A site that mixes nonpolar side chains, charged groups and exposed backbone poses a chemical problem: a binder must cover the greasy surface while compensating each polar group that it takes out of water. Here the site belongs to a bacterial thiol:disulfide interchange protein, and its partner is a 65-residue minibinder. No experiments stand behind what follows; all structures and binding effects are computational predictions.

Target sequence: MIKHIALALTLAVAPLSSFAAQFVEGKHFTQISDKAPSAQPKLTEFYSFYCHNCFNMETQYLGDIKANLNKNVKFDSKHVDFMNSEIGTEVMRSLAVIQELDAGDKMTHAMFAAIQGDEGANGHGHDHDHSAHEKPELNNRDDIKKVFANNGFDINKYDAIADSKAVNDKIDLWRVQQREFRIQSVPAFIVNDKYAVNMGQVRTLGELIDLINYLAVEHK

Starting binder sequence: MPKYKLSKKREKIARKIIKDEKELEEFREEYRHNRLLYGIFNFEELAKFYKKGGKNIEDYYKLKE

Predicted starting complex, target first:
Amino acid sequence: MIKHIALALTLAVAPLSSFAAQFVEGKHFTQISDKAPSAQPKLTEFYSFYCHNCFNMETQYLGDIKANLNKNVKFDSKHVDFMNSEIGTEVMRSLAVIQELDAGDKMTHAMFAAIQGDEGANGHGHDHDHSAHEKPELNNRDDIKKVFANNGFDINKYDAIADSKAVNDKIDLWRVQQREFRIQSVPAFIVNDKYAVNMGQVRTLGELIDLINYLAVEHK
Amino acid sequence: MPKYKLSKKREKIARKIIKDEKELEEFREEYRHNRLLYGIFNFEELAKFYKKGGKNIEDYYKLKE
Repeated sequence: MIKHIALALTLAVAPLSSFAAQFVEGKHFTQISDKAPSAQPKLTEFYSFYCHNCFNMETQYLGDIKANLNKNVKFDSKHVDFMNSEIGTEVMRSLAVIQELDAGDKMTHAMFAAIQGDEGANGHGHDHDHSAHEKPELNNRDDIKKVFANNGFDINKYDAIADSKAVNDKIDLWRVQQREFRIQSVPAFIVNDKYAVNMGQVRTLGELIDLINYLAVEHK
Repeated sequence: MPKYKLSKKREKIARKIIKDEKELEEFREEYRHNRLLYGIFNFEELAKFYKKGGKNIEDYYKLKE
């Protein structure tokens, strides 16, 4: 009788913090910086408005990921420079403009839809929005400004913000970090400026969230 | 272990479909097993599948194949 009770109690105390055994460096995540981890726990998503999987991440998973981050973990978004073109830089810059304006997820989604088409993002939605029928080519800043105008943004301020020191410094930092972290594919999740999630080794949304929180606040 | 949370937008949708609080909590816990396939799924359709008795998210994906 006592032996059976003791065995059951032992199993009940199995460690809840076993993520260190579950998540393996070199498999589920890699160290991408030799610097100390950021003092503020944070999750950074690197992405591109041109990236199909990034659009799916934004529409299908990111809201749920943010809702389940540990309360001490900050979230930040950064745009990669893969296009190496004038328009690619202007698209990258538009994310920095969205952030300076605090324009939110609606404007982020609008930029994705303008480049990739809203039908691709919804896949099978019943949206009858006329904007879904025509995907304008974005060839210059004026085309980007039209996307902002169509979403209720006052475009008279766009150029001043887009050309500001704050935005230029931001995109310069993103380029430095893209190289420093060796970002080669997107979406990329970087935790504490030190660890990259191996997206190919994480199968479910719950596993991704658990790994991010483990790296941010448990793994040092 | 913290309970799984839906985004505010998805919480609103799920509450329109799944009225029972215990059933809604079970749905949230099952939803965390959602696949990262980068394929598009319809969240409202998934919640309706669950409400109709589909208790395993893998069965939803098998029906879509």

The target presents a helical stretch from Thr59 to Asn68, and a loop around Arg203 that leads into a helix bearing Leu205 and Asp210. Each substitution is made in the binder and judged against the baseline, the best design so far.

## Design 1: L6K

Binder Leu6 lies in a loop and only grazes target Asp64 and Ala67. The modeling suggests that L6K greatly loosens binding relative to the baseline. The variant cannot be placed reliably on the target, so its contacts are unknown. Leucine, which may help to shape the loop, is retained.

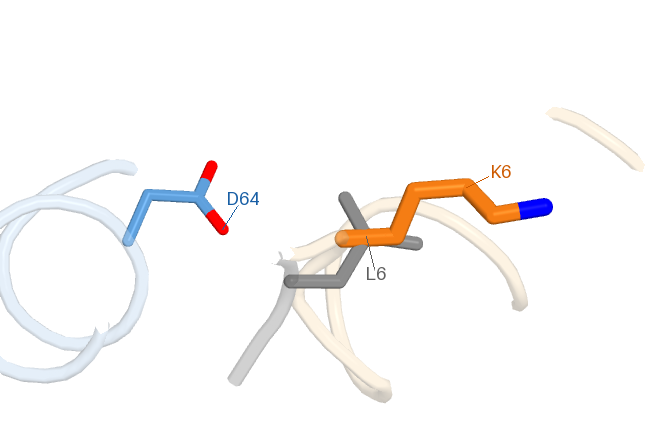
L6K near target Asp64, with the old side chain in gray, the new one in orange and the target in blue. Here and below, any dashes link polar atoms that lie close in one sampled model; the text goes by what most predictions agree on, which may be fewer bonds.

## Design 2: K3G

Binder Lys3, in the same loop, brushes target Asn68. The predicted net effect of K3G is essentially unchanged binding. Glycine makes no lasting target contact, so the lysine side chain appears dispensable. The baseline stays as it is.

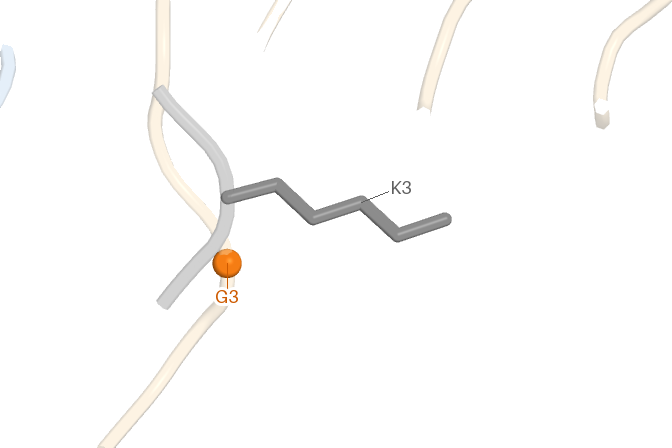
K3G, with no target residue close enough to be drawn.

## Design 3: N34V

Binder Asn34, a loop residue, forms a backbone-to-backbone hydrogen bond with target Leu205. In the N34V variant, predicted binding is far stronger than in the baseline. Valine keeps that bond and also packs against Leu205, probably because a nonpolar side chain suits this neighbor better than an amide does. N34V is carried forward.

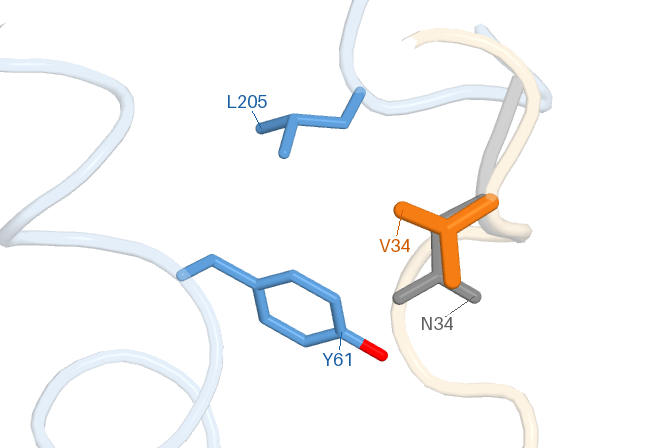
N34V with target Tyr61 and Leu205.

## Design 4: F41K

Binder Phe41, also in a loop, rests against target Gln60 and Tyr61. With F41K, the target is expected to be held more tightly. Lysine only skims target His124 and Gly125, but contacts shift elsewhere. The backbone of binder Gly39 gains a hydrogen bond to Tyr61, and target Asp64 trades hydrogen bonds with binder Ser7 and Tyr31 for one with Tyr4. Removing the ring may let the binder seat differently. The baseline becomes N34V/F41K.

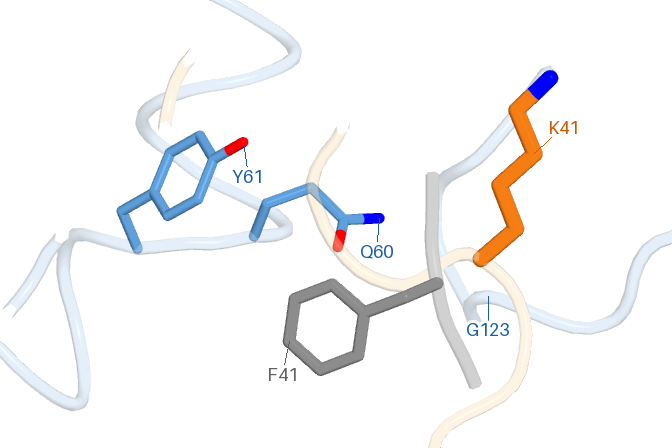
F41K with target Gln60, Tyr61 and Gly123.

## Design 5: N42W

The next binder loop residue, Asn42, has no persistent target contact. From the model, it seems that the N42W variant binds far less strongly than the baseline. Tryptophan finds no steady partner either, and the contacts do not explain the loss. Asparagine stays.

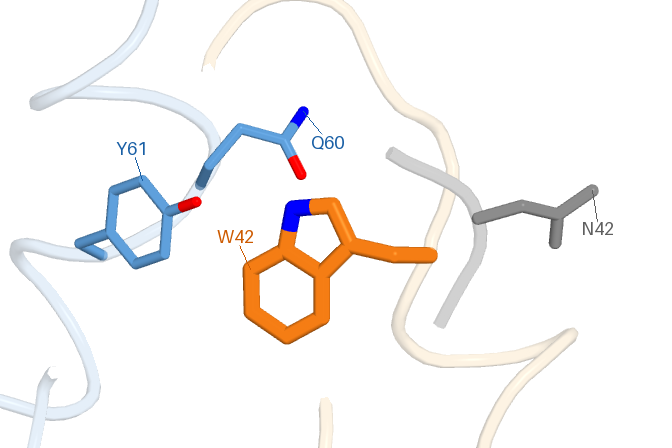
N42W near target Gln60 and Tyr61, with the old binder laid onto the new pose.

## Design 6: L36R

Binder Leu36 reaches from its loop into a cluster of target residues: Tyr61, Val202, Arg203, Thr204, Leu205 and Leu208. Its backbone also hydrogen-bonds to Tyr61 and Arg203. Within this binding region, L36R is predicted to disfavor binding strongly. No trustworthy bound arrangement emerges. A likely reason is the cost of forcing a long, charged side chain into a largely nonpolar pocket next to Arg203. Leucine is kept.

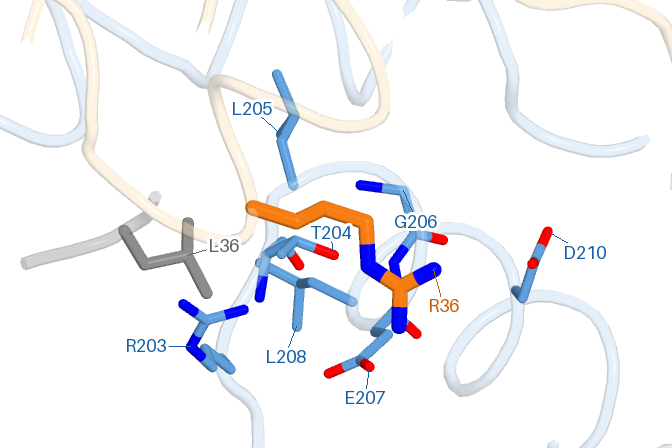
L36R laid onto the earlier design's pose, with target Arg203 through Leu208 and Asp210.

## Design 7: R35P

Binder Arg35 hydrogen-bonds to target Tyr61 through the loop backbone, while its charge lies near the like charge of target Arg203. The modeled complex suggests that R35P greatly loosens binding. Proline keeps the hydrogen bond and removes the apparent repulsion, but binder Tyr4 loses its contacts with target Asp64. Proline's rigid ring may strain the loop enough to outweigh any electrostatic relief. Arginine remains.

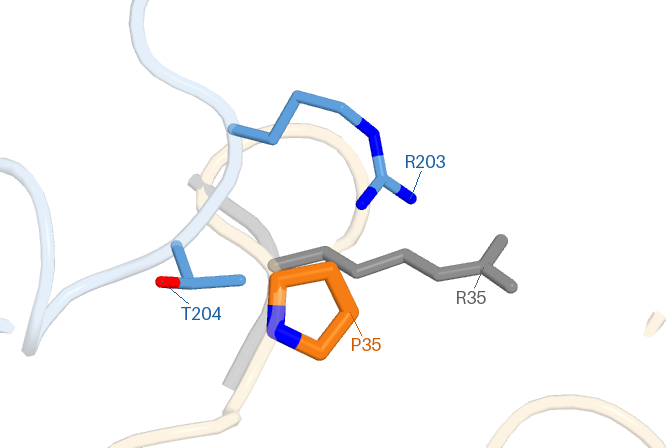
R35P with target Arg203 and Thr204.

## Design 8: L6I

Binder Leu6, still in glancing contact with target Asp64 and Ala67, is now exchanged for its isomer. The computed verdict on L6I is much poorer binding. Isoleucine grazes only Asp64, and binder Tyr4 again lets go of that residue. Since both lysine and isoleucine fare badly, the loop probably depends on leucine's particular shape, and the baseline keeps it.

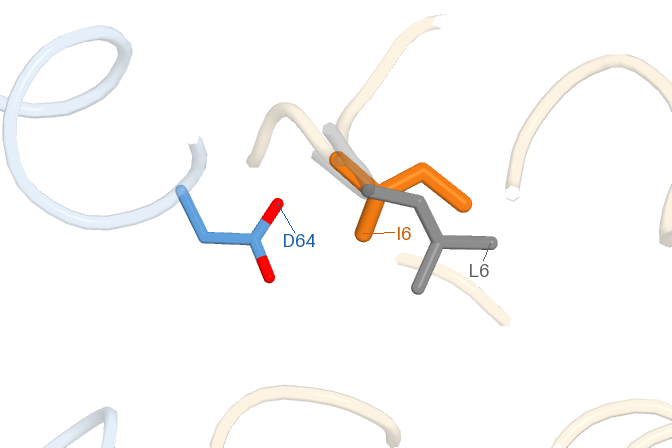
L6I with target Asp64.

## Design 9: N42T

Binder Asn42, which lacks a steady target partner, next becomes threonine. In the N42T variant, predicted binding is far weaker than in the baseline. Threonine lightly touches target Gln60; binder Ser7 and Arg10 gain hydrogen bonds while Tyr4 and Gly39 lose them. That both a small and a large replacement do poorly hints that asparagine supports the local backbone conformation. It is retained.

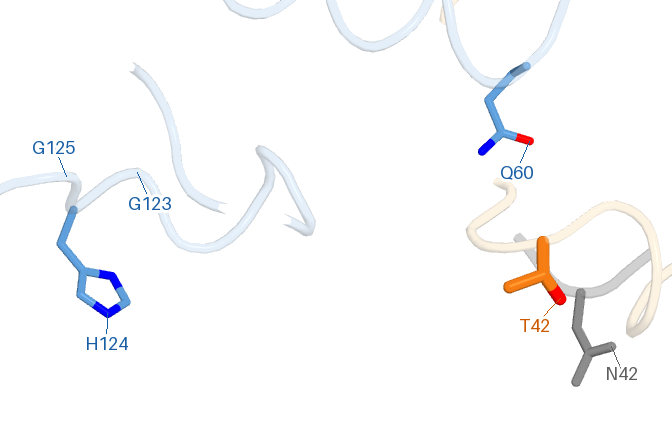
N42T with target Gln60, Gly123, His124 and Gly125.

## Design 10: K5D

Binder Lys5 lies against target Ala67, and its loop backbone hydrogen-bonds to target Asn68. Should K5D be adopted, the target is expected to be held much more weakly. Aspartate preserves the hydrogen bond but loses the packing. It is probably too short to cover Ala67, and its charge may be unwelcome near target Asp64. Lysine stays.

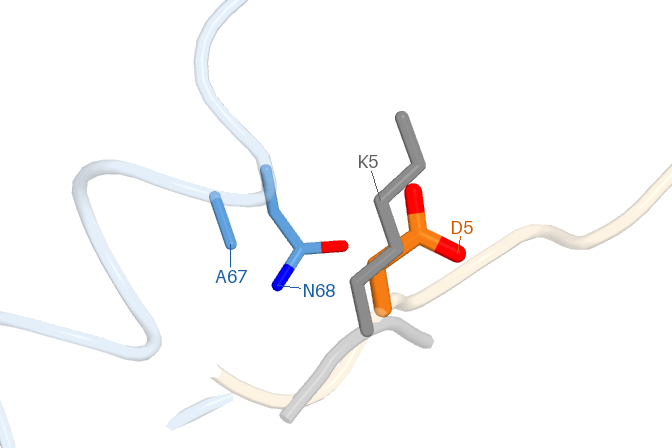
K5D with target Ala67 and Asn68.

## Design 11: R32K

Arg32, in the binder's second helix, makes a salt bridge with target Asp210 and a backbone hydrogen bond with target Gly206. The R32K variant seems, by computation, to bind less strongly than the baseline. The backbone bond survives but the salt bridge does not, suggesting that lysine's charge cannot replace arginine's reach and geometry. The substitution is set aside.

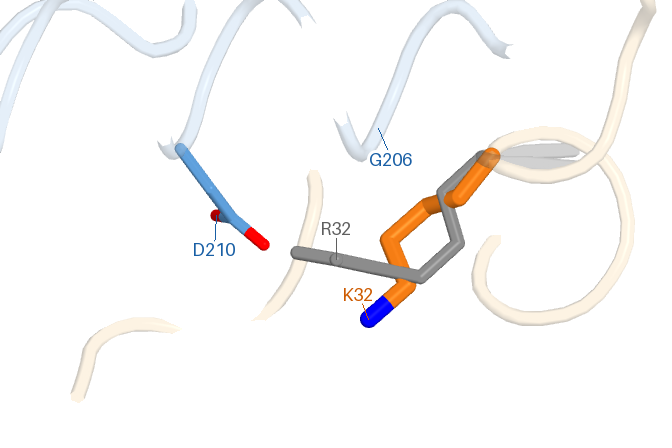
R32K with target Gly206 and Asp210.

## Design 12: V34N

Binder Val34, whose backbone pairs with that of target Leu205, now reverts to asparagine. In this binding loop, V34N is predicted to disfavor binding strongly. The Leu205 bond persists, but the backbone of binder Ile40 loses its hydrogen bond to target Gln60. The result agrees with Design 3, although valine's packing on Leu205 varies between models and may be only part of its advantage. Valine remains.

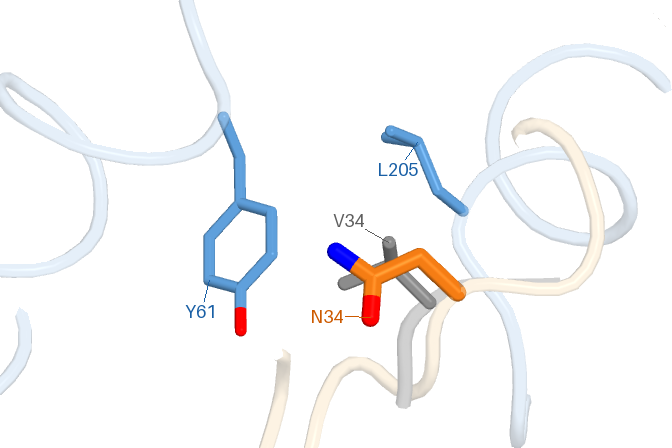
V34N with target Tyr61 and Leu205.

## Design 13: Y31M

Tyr31, in the binder's second helix, by now makes only marginal contact with target Gln60, Asp64 and Leu205. The modeled complex suggests that Y31M tightens binding. Methionine merely brushes Asp64 and Leu205, but neighboring binder Arg32 gains a backbone hydrogen bond to target Thr204 and packs against Gly206. A slimmer, flexible side chain may let the helix settle more closely. The baseline becomes Y31M/N34V/F41K.

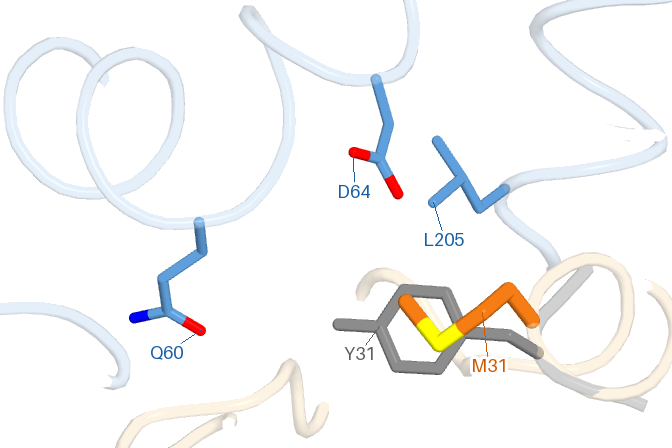
Y31M with target Gln60, Asp64 and Leu205.

## Design 14: R10K

Arg10, in the binder's first helix, packs against target Asp64, forms a salt bridge with it, and hydrogen-bonds to the backbone of target Gln60. The predicted result of R10K is about the same binding. Lysine reproduces all these interactions, which probably explains the contrast with R32K. The baseline keeps arginine.

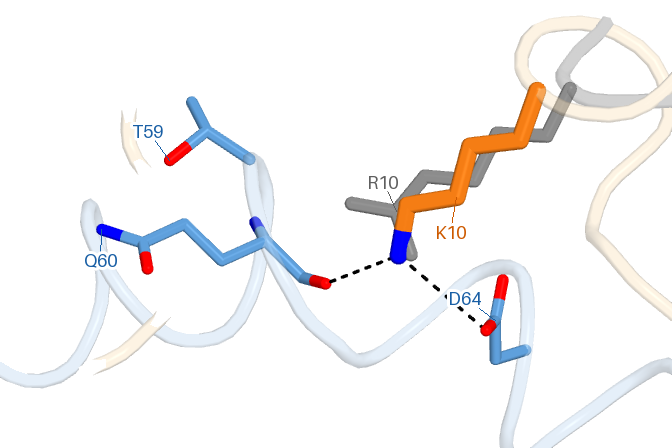
R10K with target Thr59, Gln60 and Asp64.

## Design 15: Y38K

Binder Tyr38, a loop residue, scarcely reaches target Gln60 and Tyr61. In the Y38K variant, modeled binding is about as strong as in the baseline. Lysine makes the same faint contacts, so the ring appears to add little. The substitution is not carried forward.

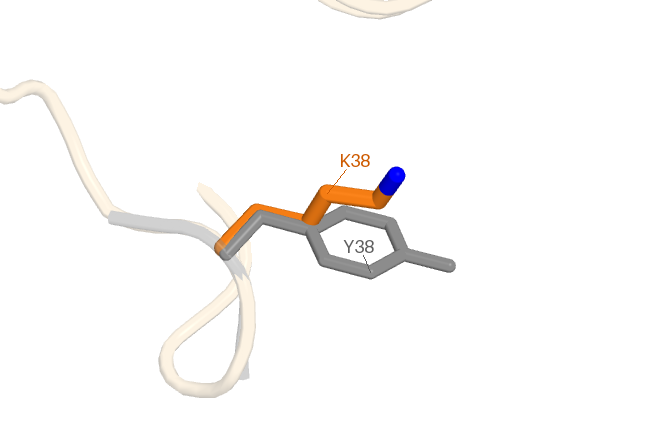
Y38K, with no target residue near enough to be shown.

## Design 16: F43H

Phe43, in the binder's third helix, makes no sustained contact with the target. Should F43H be adopted, the target is expected to be held more weakly. Histidine makes none either, so the contacts offer no explanation; a more polar ring might disturb the binder's own packing. Phenylalanine is kept.

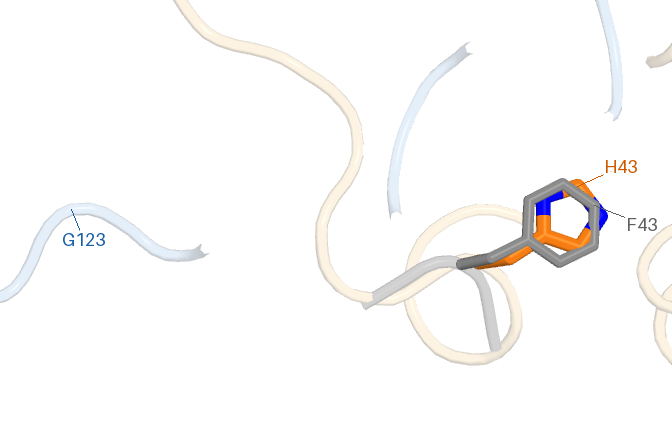
F43H with target Gly123.

## What the target favors

The best design of the series is Y31M/N34V/F41K. It is predicted to bind far better than the starting binder, and its interface is modeled with confidence.

Final binder sequence: MPKYKLSKKREKIARKIIKDEKELEEFREEMRHVRLLYGIKNFEELAKFYKKGGKNIEDYYKLKE

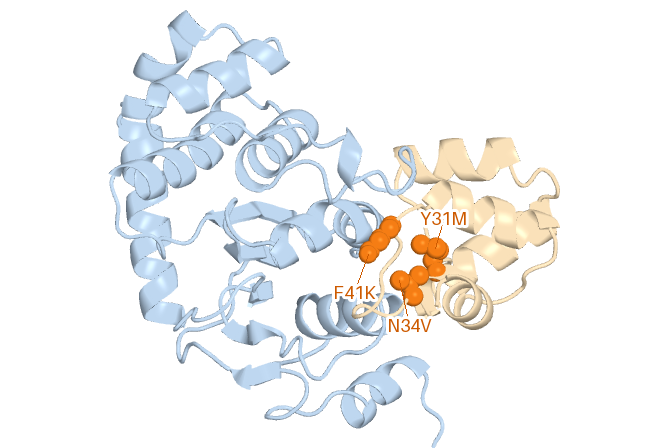
The whole final complex, with the target in pale blue, the binder in pale orange and the side chains changed by Y31M/N34V/F41K as orange spheres.

The predictions favor an interface centered on binder Leu36, nestled among target Tyr61, Val202, Leu205 and Leu208, with a compact nonpolar valine at binder position 34. Backbone hydrogen bonds from binder positions 32, 34, 35, 36, 39 and 40 surround this center. Along the target helix, they favor binder Tyr4 against Asp64 and Asn68, the long side chain of Lys5 over Ala67, and either arginine or lysine at position 10 to pair with Asp64.

Elsewhere in the binder, the models prefer methionine to tyrosine at 31, lysine to phenylalanine at 41, and arginine to lysine at 32, although the salt bridge to target Asp210 is absent from the final model. Positions 3 and 38 tolerate the replacements tried. The predictions argue against arginine at 36, proline at 35, asparagine at 34 and aspartate at 5. They also favor keeping Leu6, Asn42 and Phe43, where substitutions are costly even though these residues have little or no contact with the target.